# Side-chain swaps in a minibinder against a PLAT domain-containing protein

The target was a PLAT domain-containing protein from Nepetoideae, possibly one domain of a larger chain. The site lay across several of its β-strands and the adjoining loops, faced mainly by the third and fourth helices of a 76-residue minibinder.

Target sequence: MEIKHLSLKLLILFSCIVYTYGNATDCVYTIYVETGNIPLAGTRSNLTLFLSDSTKAQLPIVNLKDWGLMGSAHNYFGHGEVDLFAGKGPCLRGPVCSIIIVLDGFDNWYCQSIEITTVGSGKSCSQKKFEVKKWLDVIKGSAVILQDECSDDDDDSVVGNDPLGRSKE

Starting binder: GIEEFKRRVEELLEEDPEKALEEVEEKEELPPRTKRMMKEMIRNYMESEDKEEGLELAYAALDRILASFLRERAEQ

This is the structural model for those sequences.
């Protein structure tokens, strides 16, 4: 038996094992994108999203339109519209709490909100809505928006740090 | 209520998606935007090549759409 024949059989077996392990922890993500209801808010540009949990692990969603649930002929990100996207990807260890939004193109967009729902391969789910309320504009240099809500700035603890620690009440 | 309606739609997605479209349209509690999103999602499922994955995505989408509706109603 030739060594190459043995190596091919081992390679085939290895590929099957890797494939099985690679599918063990997928989650379903649904993404609800609201385009603002103001003049010229819509875009024909593509979007890329990076979803993160508190561990800073990222899930990239390149070309969000590929996840569109409203048909291939649908004009996503229309003025005043709400669009629905879904896809499968590796589960994050915790709930989504941070998002990077990238406008890939020169057609400006007003993002009202983005809401992500994560469903494990069972019955658990988590949901996070980002109230973005911003223009993304490549020409003005605002084509990338970060919304980080994992480490919360609304801790209105007195920054001067009350020595008694009781002013929090 | 809406939770019962959701389960009805989930059942119909597997058995008769055309009937699911009809029942969504007839559900008076749903705002027009909500009905439109649900019907488009159901049609997208009907066109999907991989029905097993398509159904999984459709269930997740249905949960999301109706959760948004219920949240908005509670905030009024």
């Amino acid at each position: 038996m030739e060594i190459k024949h043995l190596s091919l059989k081992l390679l085939i077996l290895f590929s099957c094992i890797v494939y099985t392990y690679g599918n063990a922890t997928d989650c379903v993500y649904t993404i609800y994108v609201e385009t603002g209801n103001i003049p010229l808010a819509g875009t024909r540009s593509n979007l890329t999203l990076f979803l993160s949990d508190s561990t800073k692990a990222q899930l990239p969603i390149v070309n969000l339109k590929d996840w569109g649930l409203m048909g291939s002929a649908h004009n996503y990100f229309g003025h005043g519209e709400v669009d629905l996207f879904a896809g499968k990807g590796p589960c994050l260890r915790g709930p989504v709490c941070s998002i990077i939004i990238v406008l890939d193109g020169f057609d400006n967009w007003y993002c009202q909100s983005i809401e992500i729902t994560t469903v494990g391969s069972g019955k658990s789910c988590s949901q996070k809505k980002f109230e973005v309320k911003k223009w993304l504009d490549v020409i003005k240099g605002s084509a990338v928006i970060l919304q980080d809500e994992c480490s919360d700035d609304d801790d209105d603890s007195v920054v001067g740090n009350d020595p008694l620690g009781r002013s929090k009440e | 209520g809406i939770e019962e309606f959701k389960r009805r739609v989930e059942e119909l997605l597997e058995e008769d998606p055309e009937k699911a479209l009809e029942e969504v349209e007839e559900k008076e509690e749903l705002p027009p935007r909500t009905k439109r999103m649900m019907k488009e999602m159901i049609r997208n499922y009907m066109e999907s090549e991989d029905k097993e994955e398509g159904l999984e995505l459709a269930y997740a989408a249905l949960d999301r759409i109706l959760a948004s509706f219920l949240r908005e109603r509670a905030e009024q």

All structures and binding effects were model predictions, and experiments might show otherwise. Each mutant was made from, and compared with, the best design so far, termed the template.

## M37I/E53Q

With M37I/E53Q, the binder was predicted to bind worse. Its Met37, on helix 3, had rested against target Tyr32 and Val82, and its Glu53, on helix 4, against target Lys88. The mutant could not be placed reliably, so neither the branched isoleucine nor the lost charge could be singled out.

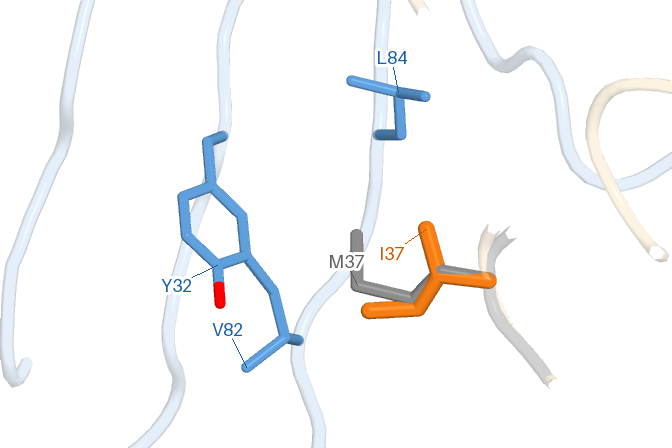
M37I overlaid on the template's pose, with the old side chain gray, the new one orange, and target Tyr32, Val82 and Leu84 blue. In every panel, a dashed line is a polar contact in that particular model; the description keeps to bonds found in a majority of the models.

## R33H/A60S

The R33H/A60S form gripped the target less tightly in the model, with no dependable placement. Binder Arg33 had hydrogen-bonded to the backbone of target Gly80 and touched Val82, while binder Ala60 met target Val28. Histidine may have lacked arginine's reach, although serine could also have contributed.

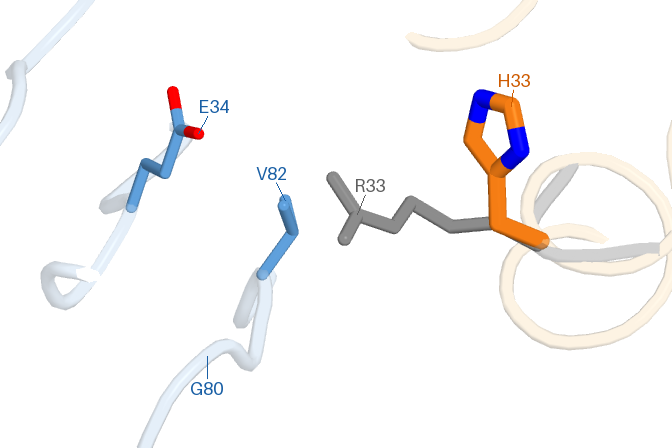
R33H overlaid on the template's pose, near target Glu34, Gly80 and Val82.

## I65V/A67Y

With I65V/A67Y in place, predicted engagement improved, and this mutant became the template. On helix 4, the smaller Val65 only grazed target Leu84, against which isoleucine had packed. Binder Tyr67 just reached target Gln127, where alanine had made no lasting contact. Such light contacts did not readily explain the gain.

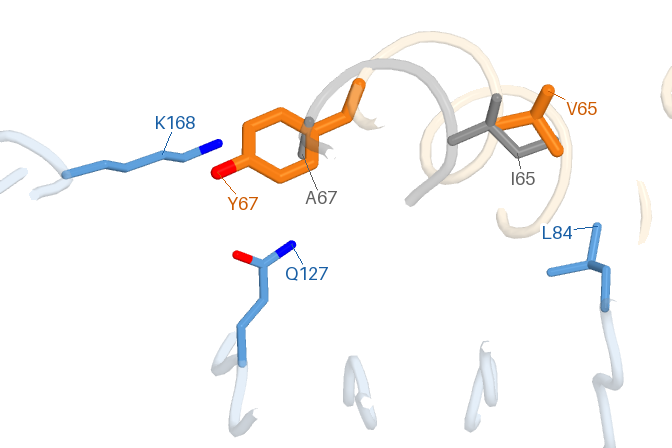
I65V/A67Y with target Leu84, Gln127 and Lys168.

## L57S/S68M

Under L57S/S68M, the modelled interface became far weaker and its geometry uncertain. Binder Leu57 had covered target Ala86 and Gly87, and binder Ser68 had adjoined target Tyr32. Such small strand residues leave room for a large nonpolar partner, which serine probably could not replace, but the methionine's share remained unknown.

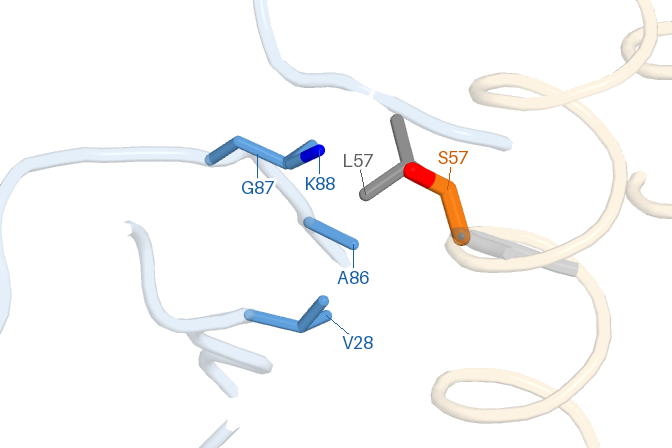
L57S overlaid on the template's pose, near target Val28, Ala86, Gly87 and Lys88.

## N44Q

For N44Q, the model returned severely impaired binding. Binder Asn44, on helix 3, had lain against Leu69 in a target loop, and the mutant found no trustworthy orientation. Glutamine keeps the amide but adds a methylene, suggesting that length mattered here.

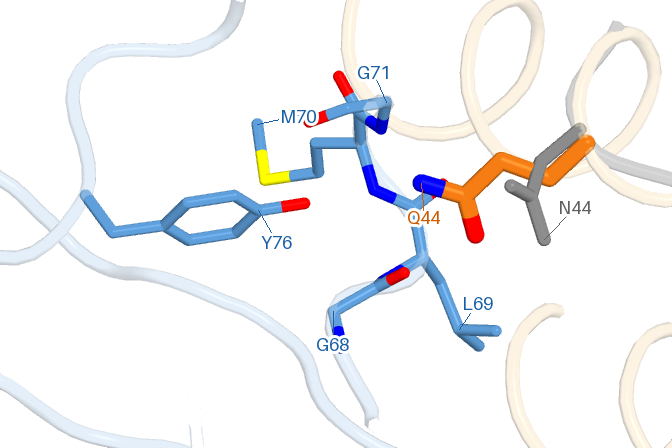
N44Q overlaid on the template's pose, near target Leu69, Met70 and Gly71.

## M41Q/S68T

The binder was expected to bind worse once M41Q/S68T was made. Its Met41 had brushed target Leu69 and Leu84, and its Ser68 had met target Tyr32. A polar amide beside leucines, or branching beside the ring, might have been unfavorable, but the complex was too uncertain to tell.

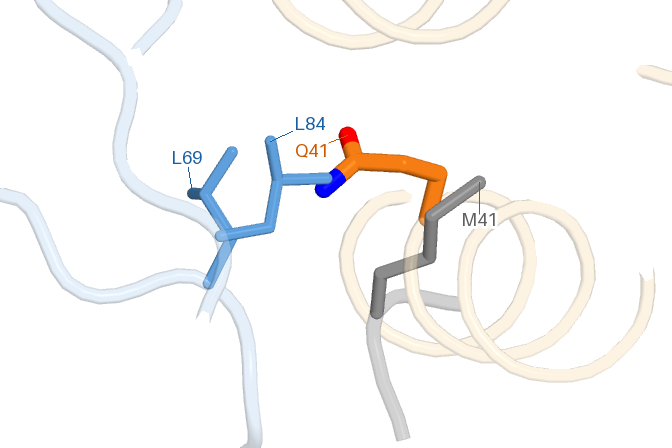
M41Q with target Leu69 and Leu84.

## A60H/S68R

The A60H/S68R form was predicted to grip far more tightly and became the template. Binder His60 lay against target Val28 and Val119, whereas alanine had only skimmed Val28 and Thr30. Binder Arg68 kept the contact with target Tyr32 and added a salt bridge to Glu115, despite the like charge of nearby Lys129.

The binder also shifted. Its Asn44 gained a hydrogen bond to the backbone of target Gly71, and its Glu56 and Arg64 reached target Tyr21 and Thr117, respectively. Its Glu53 left target Lys88, its Glu56 left target Val28, and its Arg64 stopped pairing with target Glu115. Fuller packing and the new charge pair may both have helped.

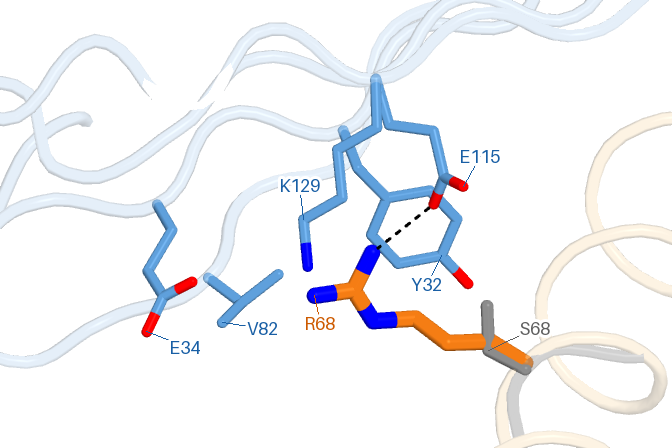
S68R, with the earlier binder overlaid on the new pose, near target Tyr32, Glu115 and Lys129.

## E56T/Y67N

With E56T/Y67N in place, modelled engagement was far worse. Binder Glu56 had touched target Tyr21 and formed a salt bridge with Lys88; threonine scarcely reached Val28 and Lys88. Binder Asn67 lost the packing and hydrogen bond that tyrosine had made with target Gln127. The binder moved, separating its Ala61 from target Leu84 and its Leu70 from target Leu11.

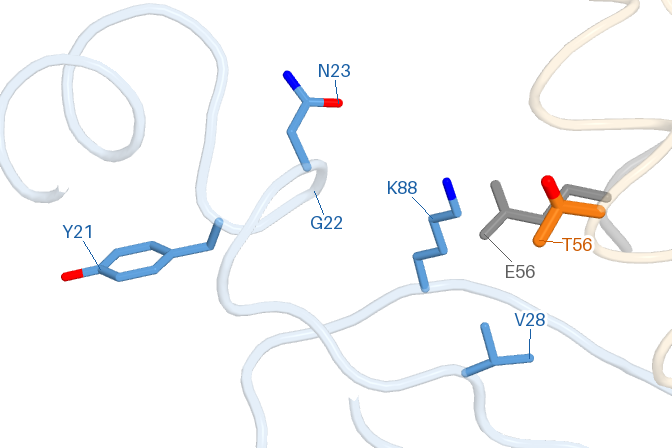
E56T with target Tyr21, Val28 and Lys88.

## Y67A

Under Y67A, the computed interface became far weaker. Alanine lost both interactions with target Gln127, and the binder shifted, drawing its Glu56 from target Tyr21 and its Leu70 from target Leu11. This single swap isolated the value of Tyr67 in this template. Its long, hydroxyl-bearing ring probably spanned a gap that neither alanine nor asparagine could.

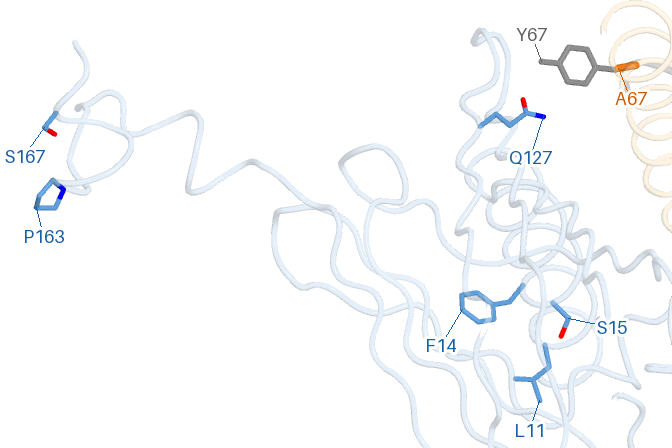
Y67A with target Leu11, Phe14 and Gln127.

## E40M

The model indicated improved binding for E40M, which was carried forward. Binder Glu40, on helix 3, had touched target Met70 and hydrogen-bonded to His74; methionine packed against both loop residues. A flexible nonpolar chain apparently suited this patch better, even though binder Glu56 and Ala61 lost their respective contacts with target Tyr21 and Leu84.

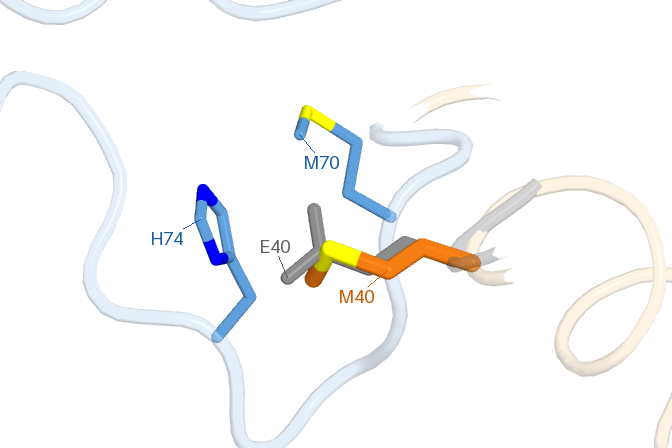
E40M with target Met70 and His74.

## R36W/A61F

Given R36W/A61F, the binder was predicted to bind far worse, with no credible arrangement on the target. Tryptophan could not reproduce the salt bridge from binder Arg36 to target Glu81. Phenylalanine may also have crowded target Leu69 and Leu84, which binder Ala61 had lightly touched.

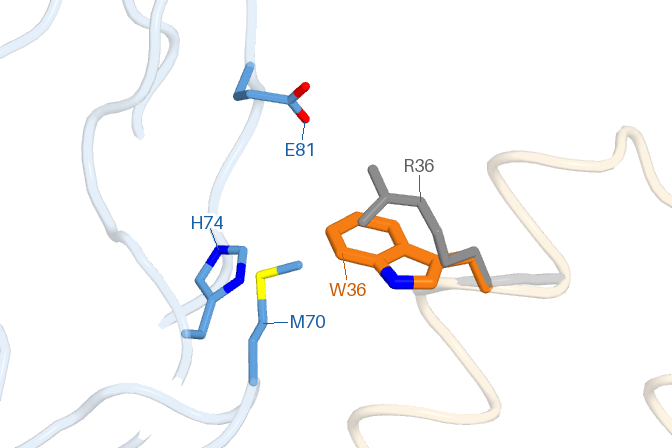
R36W overlaid on the template's pose, near target Met70, His74 and Glu81.

## L57V/R64A

The L57V/R64A form had a much looser predicted grip. Binder Val57 retained target Ala86 but lost Gly87. Binder Ala64 retained target Thr30 but lost Thr117 and a backbone hydrogen bond to Tyr32. Both truncations uncovered strand surface, so either could have been responsible.

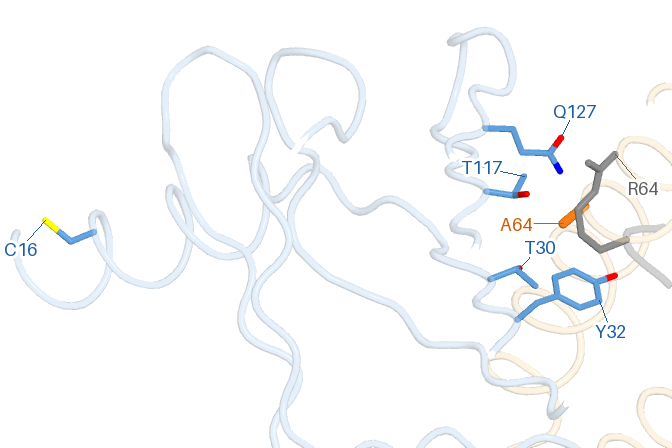
R64A with target Thr30, Tyr32 and Thr117.

## R36Q/H60S

With R36Q/H60S in place, the target was engaged far worse in the model. Neutral Gln36 on the binder lost the salt bridge to target Glu81. Binder Ser60 kept target Val28 and hydrogen-bonded to Thr30, but no longer reached Val119. The binder shifted, and its Arg71 hydrogen-bonded to target Gln127. The new bonds apparently could not offset the lost charge and bulk.

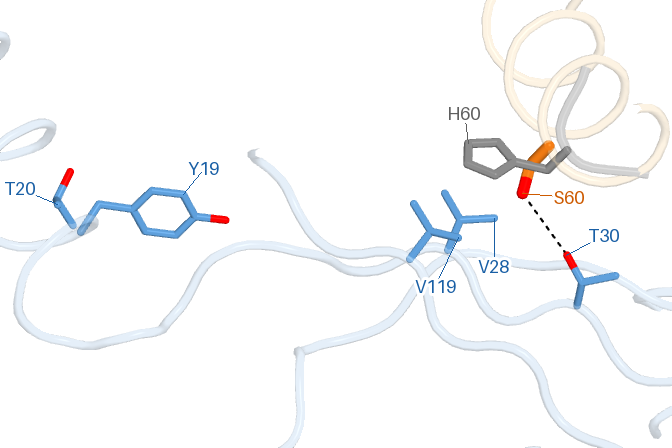
H60S with target Val28, Thr30 and Val119.

## Y59F

Under Y59F, the predicted interface became neither appreciably stronger nor weaker, and the template was retained. Neither ring at this helix 4 position held a persistent target contact, so the hydroxyl seemed dispensable. Binder Leu66 gained a contact with target Phe14, without evident benefit.

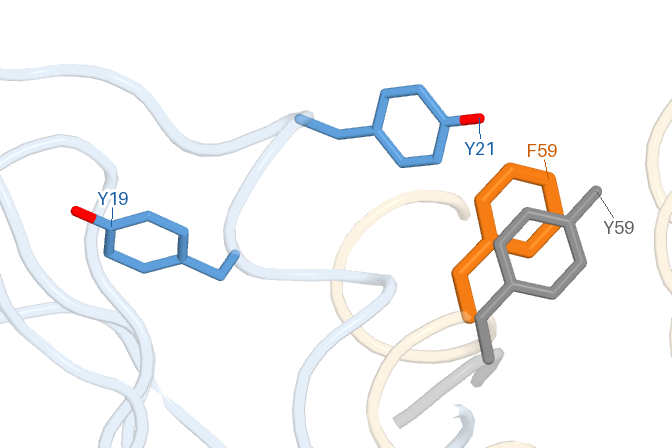
Y59F with target Tyr19 and Tyr21.

## E56I/V65I

For E56I/V65I, the model reported improved binding, and both swaps entered the template. Binder Ile56 traded glutamate's packing and salt bridge at target Lys88 for contact with the ring of Tyr21. The restored binder Ile65 kept the backbone hydrogen bond to target Tyr32 and regained Leu84. Added nonpolar contact plausibly outweighed the lost charge pair, although neither swap was tested alone.

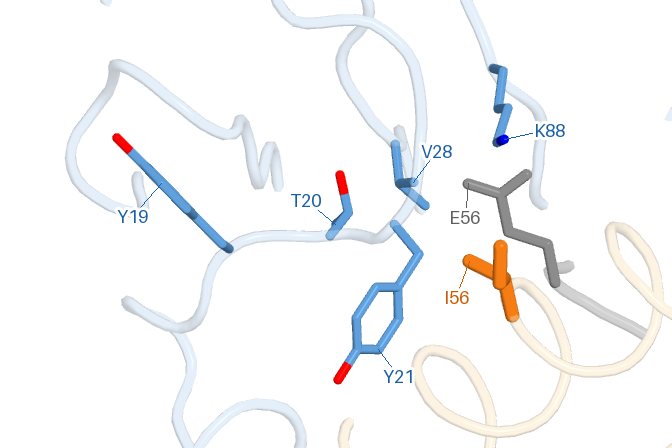
E56I with target Tyr21, Val28 and Lys88.

## M37I

With M37I alone, the binder was expected to bind about equally well, and methionine was kept. Binder Ile37 still met target Met70 and Leu84 but lost Tyr32 and Val82, while binder Arg64 lost its backbone hydrogen bond to target Tyr32. The contacts did not explain this tolerance. The earlier M37I/E53Q result may have reflected E53Q or the different template.

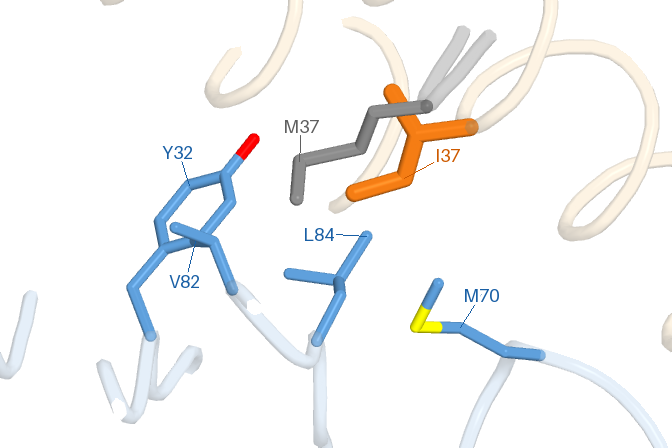
M37I with target Tyr32, Met70, Val82 and Leu84.

## E40M/E56I/A60H/A67Y/S68R

The best design overall came from the E56I/V65I mutant. It differed from the start by E40M/E56I/A60H/A67Y/S68R and was predicted to bind far better, through a confidently modelled interface.

Final binder: GIEEFKRRVEELLEEDPEKALEEVEEKEELPPRTKRMMKMMIRNYMESEDKEEGLILAYHALDRILYRFLRERAEQ

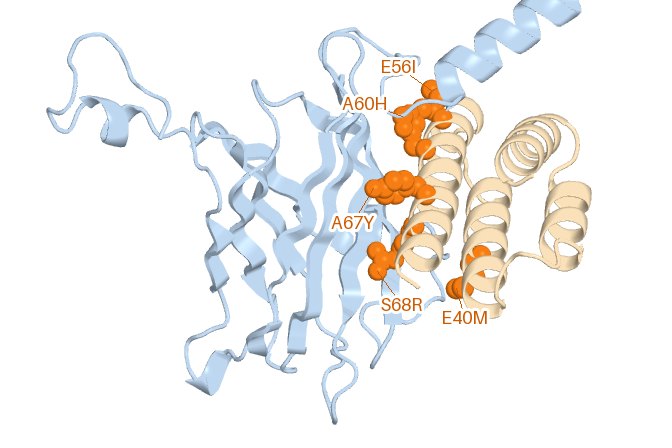
The final complex, with the target pale blue, the binder pale orange, and side chains differing from the start as orange spheres.

## What the predictions favored

Along binder helix 4, the predictions favored side chains large enough to cover the target's strands: Leu57 over target Ala86 and Gly87, His60 over Val28 and Val119, Arg64 over Thr30 and Thr117, and Ile65 against Leu84. Binder Tyr67 reached target Gln127, binder Ile56 met target Tyr21, and binder Arg68 and Arg71 offered positive charge to target Glu115.

Along helix 3, they favored cationic Arg36 opposite target Glu81, a nonpolar residue at position 37, Met40 against target Met70 and His74, and the short amide of Asn44 beside target Leu69 and Gly71.

Single swaps supported the binder's Met40, Asn44 and Tyr67 most directly; the other preferences rested largely on paired swaps or contacts. The predictions argued against lengthening binder residue 44 or shortening 67 and, less certainly, against trimming 57, 60 or 64, neutralizing 36, or adding bulk at 61.